A tryptophan on one of the target's β-strands was the most distinctive residue of this site, offering a broad aromatic face close to a neighbouring group of helices. The target was a sensor histidine kinase from Blautia, possibly just one domain of it, and the binder was a 67-residue minibinder. All structures and outcomes here were computed, and none was tested by experiment.

Target sequence: VSVSIVCGSVLYFHLKEYNQQQLLLEEQNLRLRSLDNAKSTFLTTVAHEIKNPLSSISLHARDTSELLEEEPLDFSLMQENLRTIEQSVMRIDRIVLDLMDTVSIEQGRLALSLVPSDLSGLLHSVKKDYCSHASPKNNQLVLATQSGLPEISADPERLIQVVTNLISNAERHTQNGTITISLTGEPGWQTICVSDTGTGMSEEMRKNAL

Starting binder: MKEIKIEIYESRRVIVIKVQEGDDVYHYIFDIDGNLLGVLYEKAEDGPIEVTADLETNTVELRFRVN

Folding the sequences together gives this model.
């Protein structure tokens, strides 16, 4: 038995295993760098978005302090400033809560809750929750779901959160209008669509309606 | 180790950052002011979820593959 042939075969097998391991490590390194870049970009964006409402709070608090030293006292303007401050605080609270949700997902990435989900039932529960509160901008929520759609693999708590937040986003940009949620099915796909009419009928839409 | 792909979609209502990490796909959905609206995760090479938005309408679409 040739010792050289046996040693060469053993060495060749180990080099092959080593190369496969190095390729896997390289892929993991690229994954970590891309995630780190995306996290850095996200955190920078969040920091800039927090600075804006903080600046608004500081400005309106200072303005109110100056108004308190003037005569006559303008209570209406001071009340408007306080409302602006309150809105800015609420925006910061939402940014912080959304950041904490993102961190929780990354830290517990293996704790995903993919289960068979009935999207129609999920959307009806979201509409029911929305309709239990008055719309401050006189908006209507319309739900149009196609019947007979199969369940899909999804995380229902995260979907409810996303759809609810999309509705709130649409509400912020819509007045005296309609926010529509639709669920449609195609071969191989189901689609949830969230749309809104915005601040009113466009000039084009008004023209066509005549 | 899996390839990492990042795609960004922007519309009149949202900014979507899709991060695909092998079979893991994360959709980070922001409003146009940069507030995080949510994160959707899926596990599939063909991705069972697509998030898109129509630049000409005020529409956001979430598309799910049927398994």
């Amino acid at each position: 038995v040739s010792v050289s042939i046996v040693c060469g075969s053993v060495l060749y097998f180990h080099l092959k295993e080593y190369n496969q391991q190095q390729l896997l490590l390289e892929e993991q390194n690229l994954r970590l760098r891309s995630l780190d870049n995306a996290k850095s970009t996200f955190l920078t964006t969040v920091a800039h978005e927090i600075k804006n409402p903080l600046s608004s709070i500081s400005l309106h608090a200072r303005d109110t302090s100056e108004l308190l030293e003037e005569e006559p006292l303008d209570f209406s303007l001071m009340q408007e400033n306080l409302r602006t401050i309150e809105q800015s605080v609420m925006r910061i609270d939402r940014i912080v809560l959304d950041l904490m949700d993102t961190v929780s997902i990354e830290q517990g990435r293996l704790a995903l809750s993919l289960v068979p989900s009935d999207l129609s039932g999920l959307l009806h529960s979201v509409k029911k929750d929305y309709c239990s509160h008055a719309s401050p901008k006189n908006n209507q929520l319309v739900l149009a779901t196609q019947s007979g759609l199969p369940e899909i693999s999804a995380d229902p708590e995260r979907l409810i959160q996303v759809v609810t937040n999309l509705i709130s986003n649409a509400e912020r940009h819509t007045q005296n209008g309609t926010i529509t949620i639709s669920l449609t099915g195609e071969p191989g796909w189901q689609t949830i669509c969230v749309s809104d009419t915005g601040t009113g009928m466009s000039e084009e839409m008004r023209k066509n309606a005549l | 180790m899996k390839e990492i792909k990042i795609e960004i979609y922007e519309s009149r209502r949202v900014i979507v950052i899709k991060v695909q990490e092998g079979d893991d796909v994360y959709h980070y959905i922001f409003d146009i002011d940069g507030n995080l609206l949510g994160v959707l995760y899926e596990k599939a090479e063909d991705g069972p979820i697509e998030v898109t938005a129509d630049l000409e309408t005020n529409t956001v679409e979430l598309r799910f593959r049927v398994n």

In the starting model, binder strand 6 paired with the target's sheet, running past that tryptophan, Trp189, while strands 3 and 4 met the target's helices. Each trial changed the binder and was compared with the reference, meaning the best design up to that point.

When D46E and E61R were applied in trial 1, predicted binding strengthened. Loop position 46 had no lasting contact with either side chain. On strand 6, Glu61 had packed against target Thr191 and Cys193, whereas Arg61 touched only Cys193. The contacts did not explain the gain, and neither substitution could be credited alone. Both entered the reference.

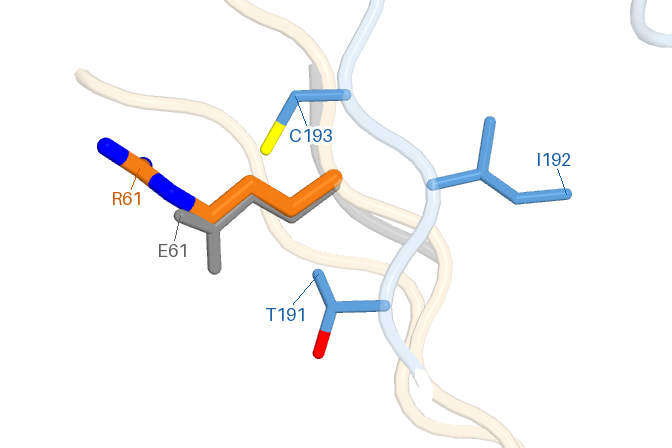
E61R beside target Thr191, Ile192 and Cys193, with the old binder laid onto the new pose, the old side chain gray, the new one orange and target residues blue. These views use one predicted model apiece and draw its polar contacts as dashes; the description keeps to bonds found in a majority of the models.

For G34L with L40V in trial 2, the predicted verdict was strongly unfavorable. Loop position 34 only grazed target Ala47 before and after. On strand 4, Leu40 had rested on target Arg158, Leu159 and Val162, but Val40 held none of them, and the pose shifted. Valine was probably too short for that helical surface, though replacing a flexible glycine may also have strained the loop.

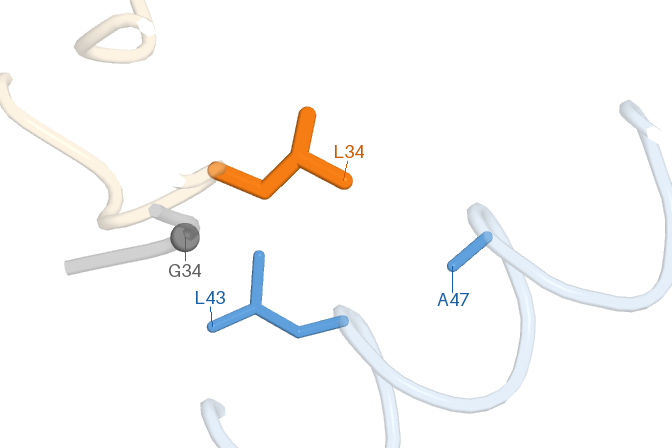
G34L near target Leu43 and Ala47.

In trial 3, F30M, D31L and N58L appeared in the model to leave the binder far worse at binding. No reliable pose emerged. On strand 3, Phe30 had merely brushed target Leu43, but Asp31 had formed a salt bridge with target Arg172. On strand 6, Asn58 had hydrogen-bonded to target Asp196. Leucine side chains can supply neither charge nor hydrogen bonds, so either polar loss could have mattered.

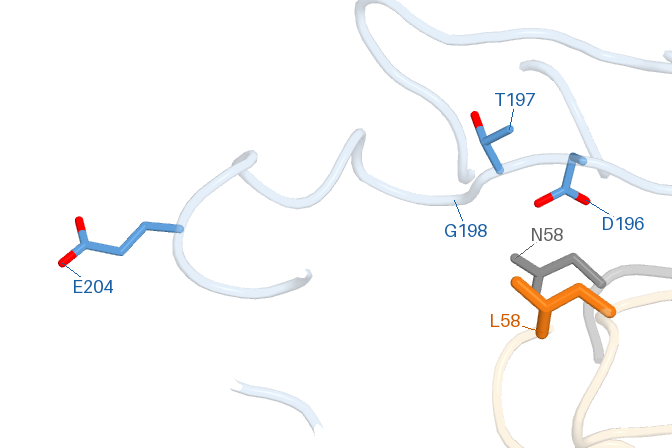
N58L near target Asp196, Thr197 and Gly198.

Trial 4 combined I6D and I32E, and the computed binding call was weaker than the reference. Ile6, on strand 1, had packed on target Met100, a hydrophobic contact that aspartate lost. In a loop, Glu32 gained a hydrogen bond to target His173, which isoleucine had hardly reached. However, the pose moved, and binder Arg13 and Leu37 lost interactions with target Asn169. The new bond apparently did not repay those losses.

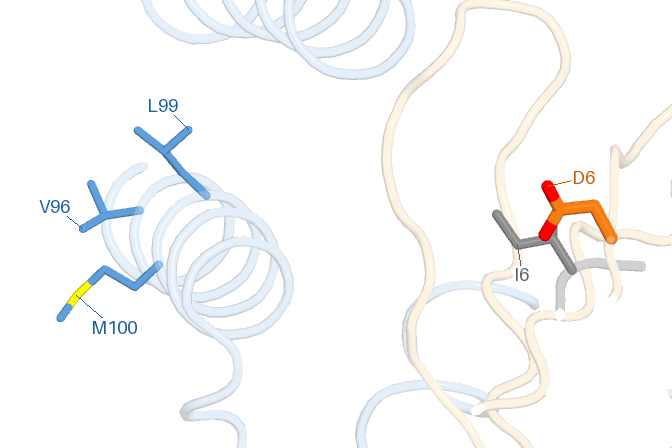
I6D near target Val96, Leu99 and Met100.

With D31Y and R63V applied in trial 5, predicted binding weakened sharply. The complex could not be placed with confidence. Tyrosine removed the charge facing target Arg172, while valine replaced a strand 6 arginine that had bridged to target Glu186 and lain across Trp189 and Thr191. Lost charge at 31 or lost reach at 63 could have been responsible.

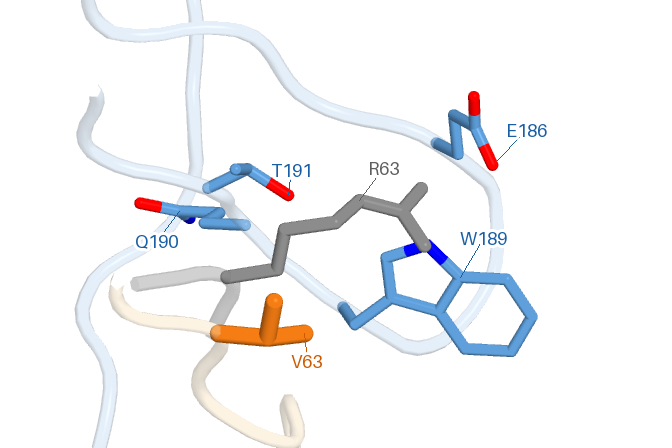
R63V near target Glu186, Trp189 and Thr191.

For F30L with R63K in trial 6, the modelled verdict was neutral, and the reference stayed. The pose shifted, and Leu30 gave up the faint contact with target Leu43. Lys63 lost the salt bridge to target Glu186 but still packed on Trp189 and Thr191. This suggested that a long side chain covering the tryptophan mattered more than that particular bridge.

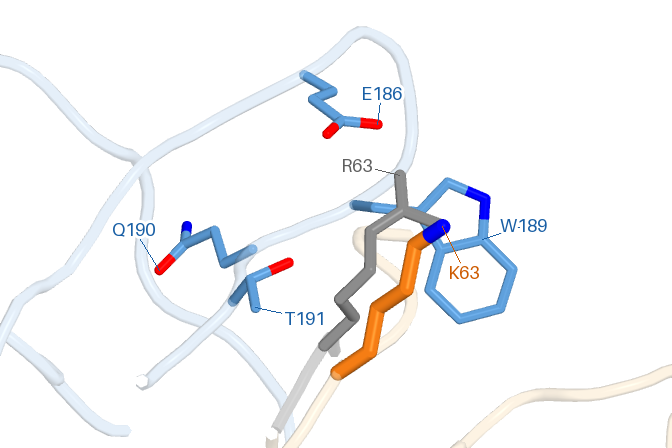
R63K near target Glu186, Trp189 and Thr191.

In trial 7, Y28F, D31W and F64V left the binder looking much worse at binding in the model. There was no dependable pose to inspect. Tyr28, on strand 3, had no steady contact in the reference. On strand 6, Phe64 had filled a hydrophobic pocket of target Leu119, Ile152, Leu159 and Ile192, which valine would probably underfill. Asp31 was again replaced in a design that lost its pose, but its role was never isolated.

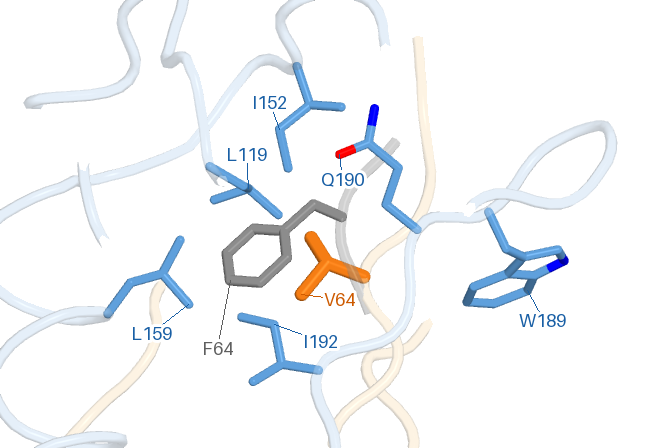
F64V among target Leu119, Ile152, Leu159 and Ile192.

Trial 8 paired Y9F with V66F, and predicted binding came out below the reference. Position 9, on strand 1, stayed out of steady contact. In the terminal loop, Phe66 kept valine's packing on target Ile152, Gly188, Trp189 and Gln190 and its backbone bond to Gly188, and also reached Pro150. Nothing in these contacts accounted for the decline.

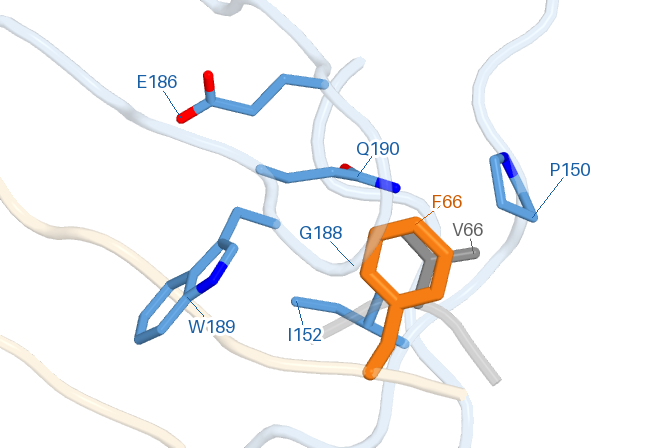
V66F near target Pro150, Ile152, Gly188 and Trp189.

When E10R, F30Y and F64L were applied in trial 9, binding was predicted to weaken. Position 10, on strand 1, and position 30 lost marginal contacts with target Leu54 and Leu43, respectively. Leu64 kept its backbone bond to target Gln190 and most of the pocket, but no longer reached Leu119. The pose also shifted, taking binder Glu50 off target Trp189. Together with the valine variant, this hinted that the pocket suited a large ring, although neither trial changed 64 alone.

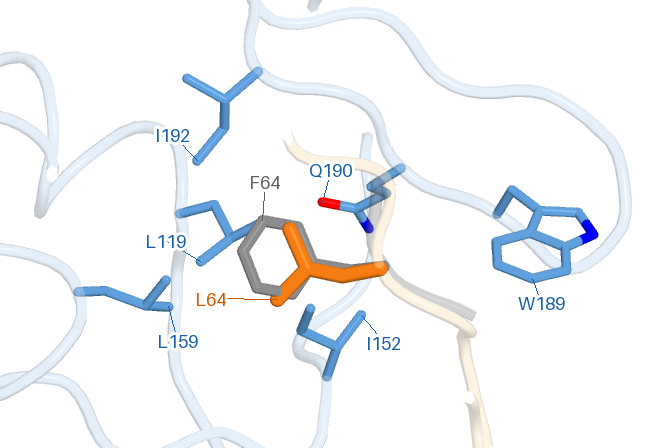
F64L among target Leu119, Ile152, Leu159 and Ile192.

The computed verdict on V39A with E50L in trial 10 was unfavorable. On strand 4, position 39 made only glancing contacts with either side chain. On strand 5, Glu50 had packed on target Trp189, and leucine did not, despite being more hydrophobic. That loss may have contributed, as may a pose shift that separated binder Tyr26 from target Leu110 and binder Leu40 from target Leu159.

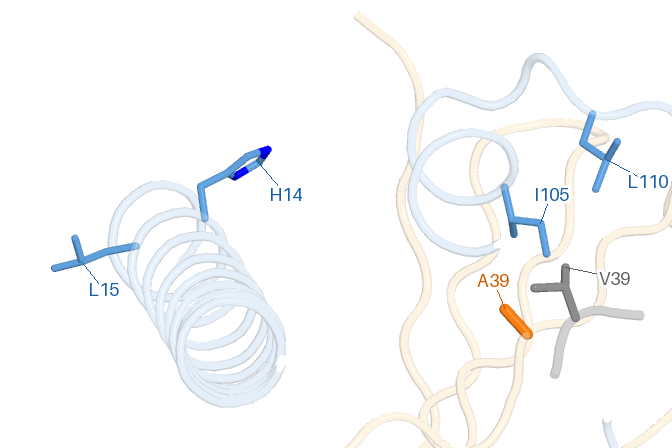
V39A near target His14, Leu15, Ile105 and Leu110.

In trial 11, E3D and G38A appeared in the model to make the binder better at binding. Loop position 3 had no steady contact either way. On strand 4, Gly38 had scarcely met target Val162, whereas Ala38 packed against it. As the pose adjusted, binder Arg13 gained a hydrogen bond to the backbone of target His173 and packing on Asp196, while some contacts elsewhere lapsed, including binder Leu40 on target Leu159. A methyl group filling a small gap was a plausible explanation, though it was not tested alone. Both substitutions were carried forward.

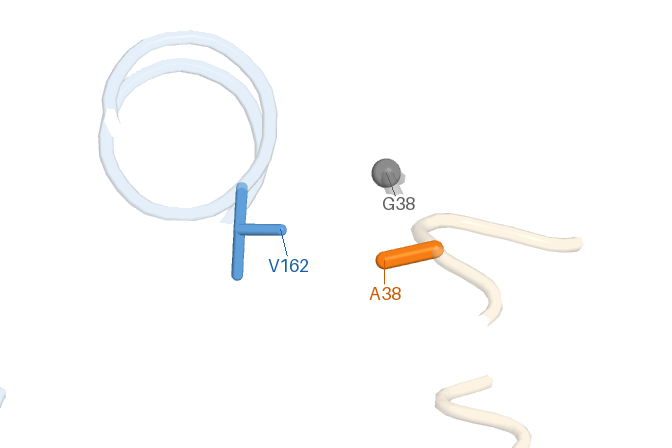
G38A beside target Val162.

Trial 12 introduced I6N and L62S, and the predicted binding call fell far below the reference. The model found no convincing arrangement. Ile6 had only skimmed target Arg31 and Leu32, while Leu62, on strand 6, had paired through its backbone with target Ile192. Serine could in principle keep that bond, so the contacts left the result unexplained. Putting polar residues in place of hydrophobic ones may have unsettled the binder's own sheet.

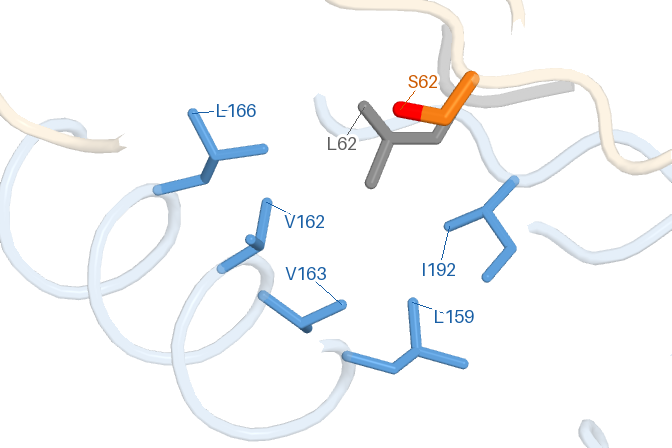
L62S near target Leu159, Val162, Val163, Leu166 and Ile192.

With H27Y, N35R and E42Q applied in trial 13, predicted binding strengthened. None of these positions had been in steady contact, and Tyr27, on strand 3, remained so. Gln42, on strand 4, just reached target Leu112, and the shifted pose brought binder Ile49 against the same leucine. That packing may have helped. In its loop, Arg35 sat close to target Arg172, a pairing of like charges that would normally repel, so it may simply have been tolerated. All three joined the reference.

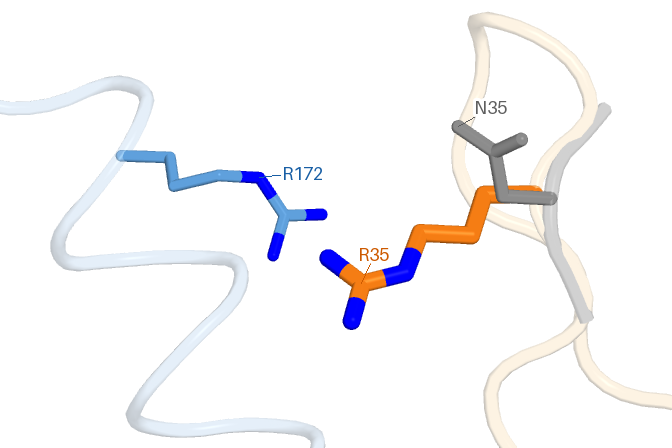
N35R beside target Arg172, with the old binder laid onto the new pose.

For R13P with V39R in trial 14, the modelled verdict was heavily unfavorable. Pro13 retained the loop's backbone bond to target Asn169 and packing on His173, but lost the hydrogen bond to His173 and both the packing and salt bridge with Asp196. Arg39 traded valine's packing on target Leu110 for a salt bridge with Asp101 and contact with Thr102, and the pose moved. Proline's short reach and rigidity, or the loss of hydrophobic contact at 39, could have been to blame.

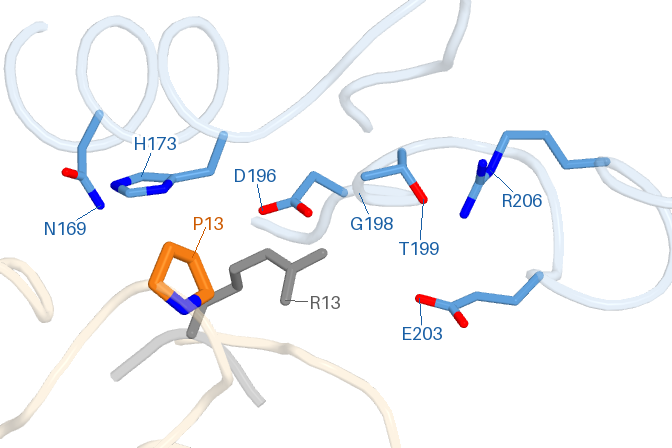
R13P near target Asn169, His173 and Asp196.

In trial 15, R13F and V19S left the binder about as good at binding in the model, and neither was kept. Phe13 lost arginine's hydrogen bonds and salt bridge but packed on target His173, Asp196 and Gly198. On strand 2, Ser19 touched target Met100, where valine had made no steady contact, and binder Asp31 gained a hydrogen bond to target His173. Bulk at 13 may therefore have stood in for charge, unless these other gains masked a cost.

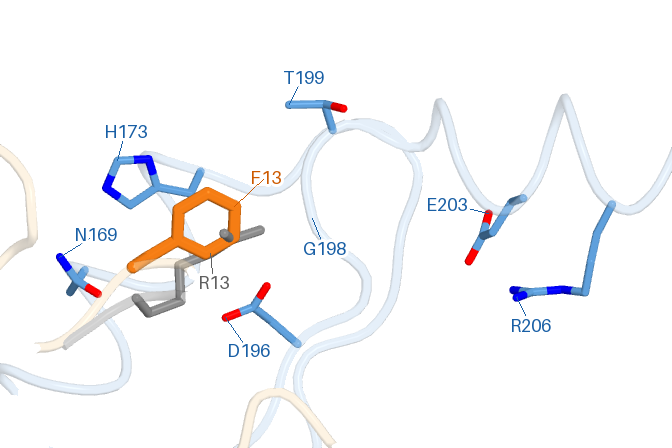
R13F near target His173, Asp196 and Gly198.

The best design overall came from trial 13 and carried E3D, H27Y, N35R, G38A, E42Q, D46E and E61R. It was predicted to bind far better than the start, with a confidently modelled interface.

Final binder: MKDIKIEIYESRRVIVIKVQEGDDVYYYIFDIDGRLLAVLYQKAEEGPIEVTADLETNTVRLRFRVN

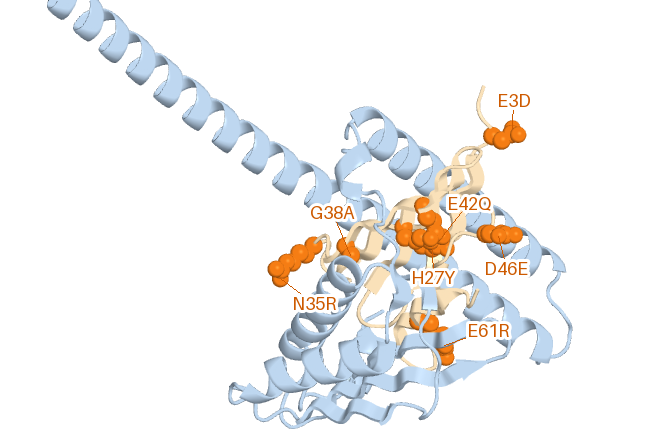
The whole final complex, with the target pale blue, the binder pale orange and side chains that differ from the start shown as orange spheres.

Overall, the predictions favored a binder that extended the target's sheet through backbone bonds from Val60, Leu62, Phe64 and Val66. Along that stretch they favored a large aromatic at 64 for the pocket around target Leu119, a long arginine or lysine at 63 over target Trp189, and leucine at 62. Against the helices, the preferred designs had alanine at 38 and leucine at 40 on target Val162, valine at 39 on target Leu110, and a large side chain at 13 over target His173 and Asp196. They also kept Asp31 opposite target Arg172, Asn58 beside target Asp196 and Glu50 on target Trp189.

Because substitutions always came in groups, each preference remained an inference. The predictions argued against shrinking 40 or 64, making 6 or 62 polar, removing the acid at 31 and putting proline at 13. They also gave no reason to accept a new hydrogen bond or salt bridge at the expense of existing hydrophobic packing.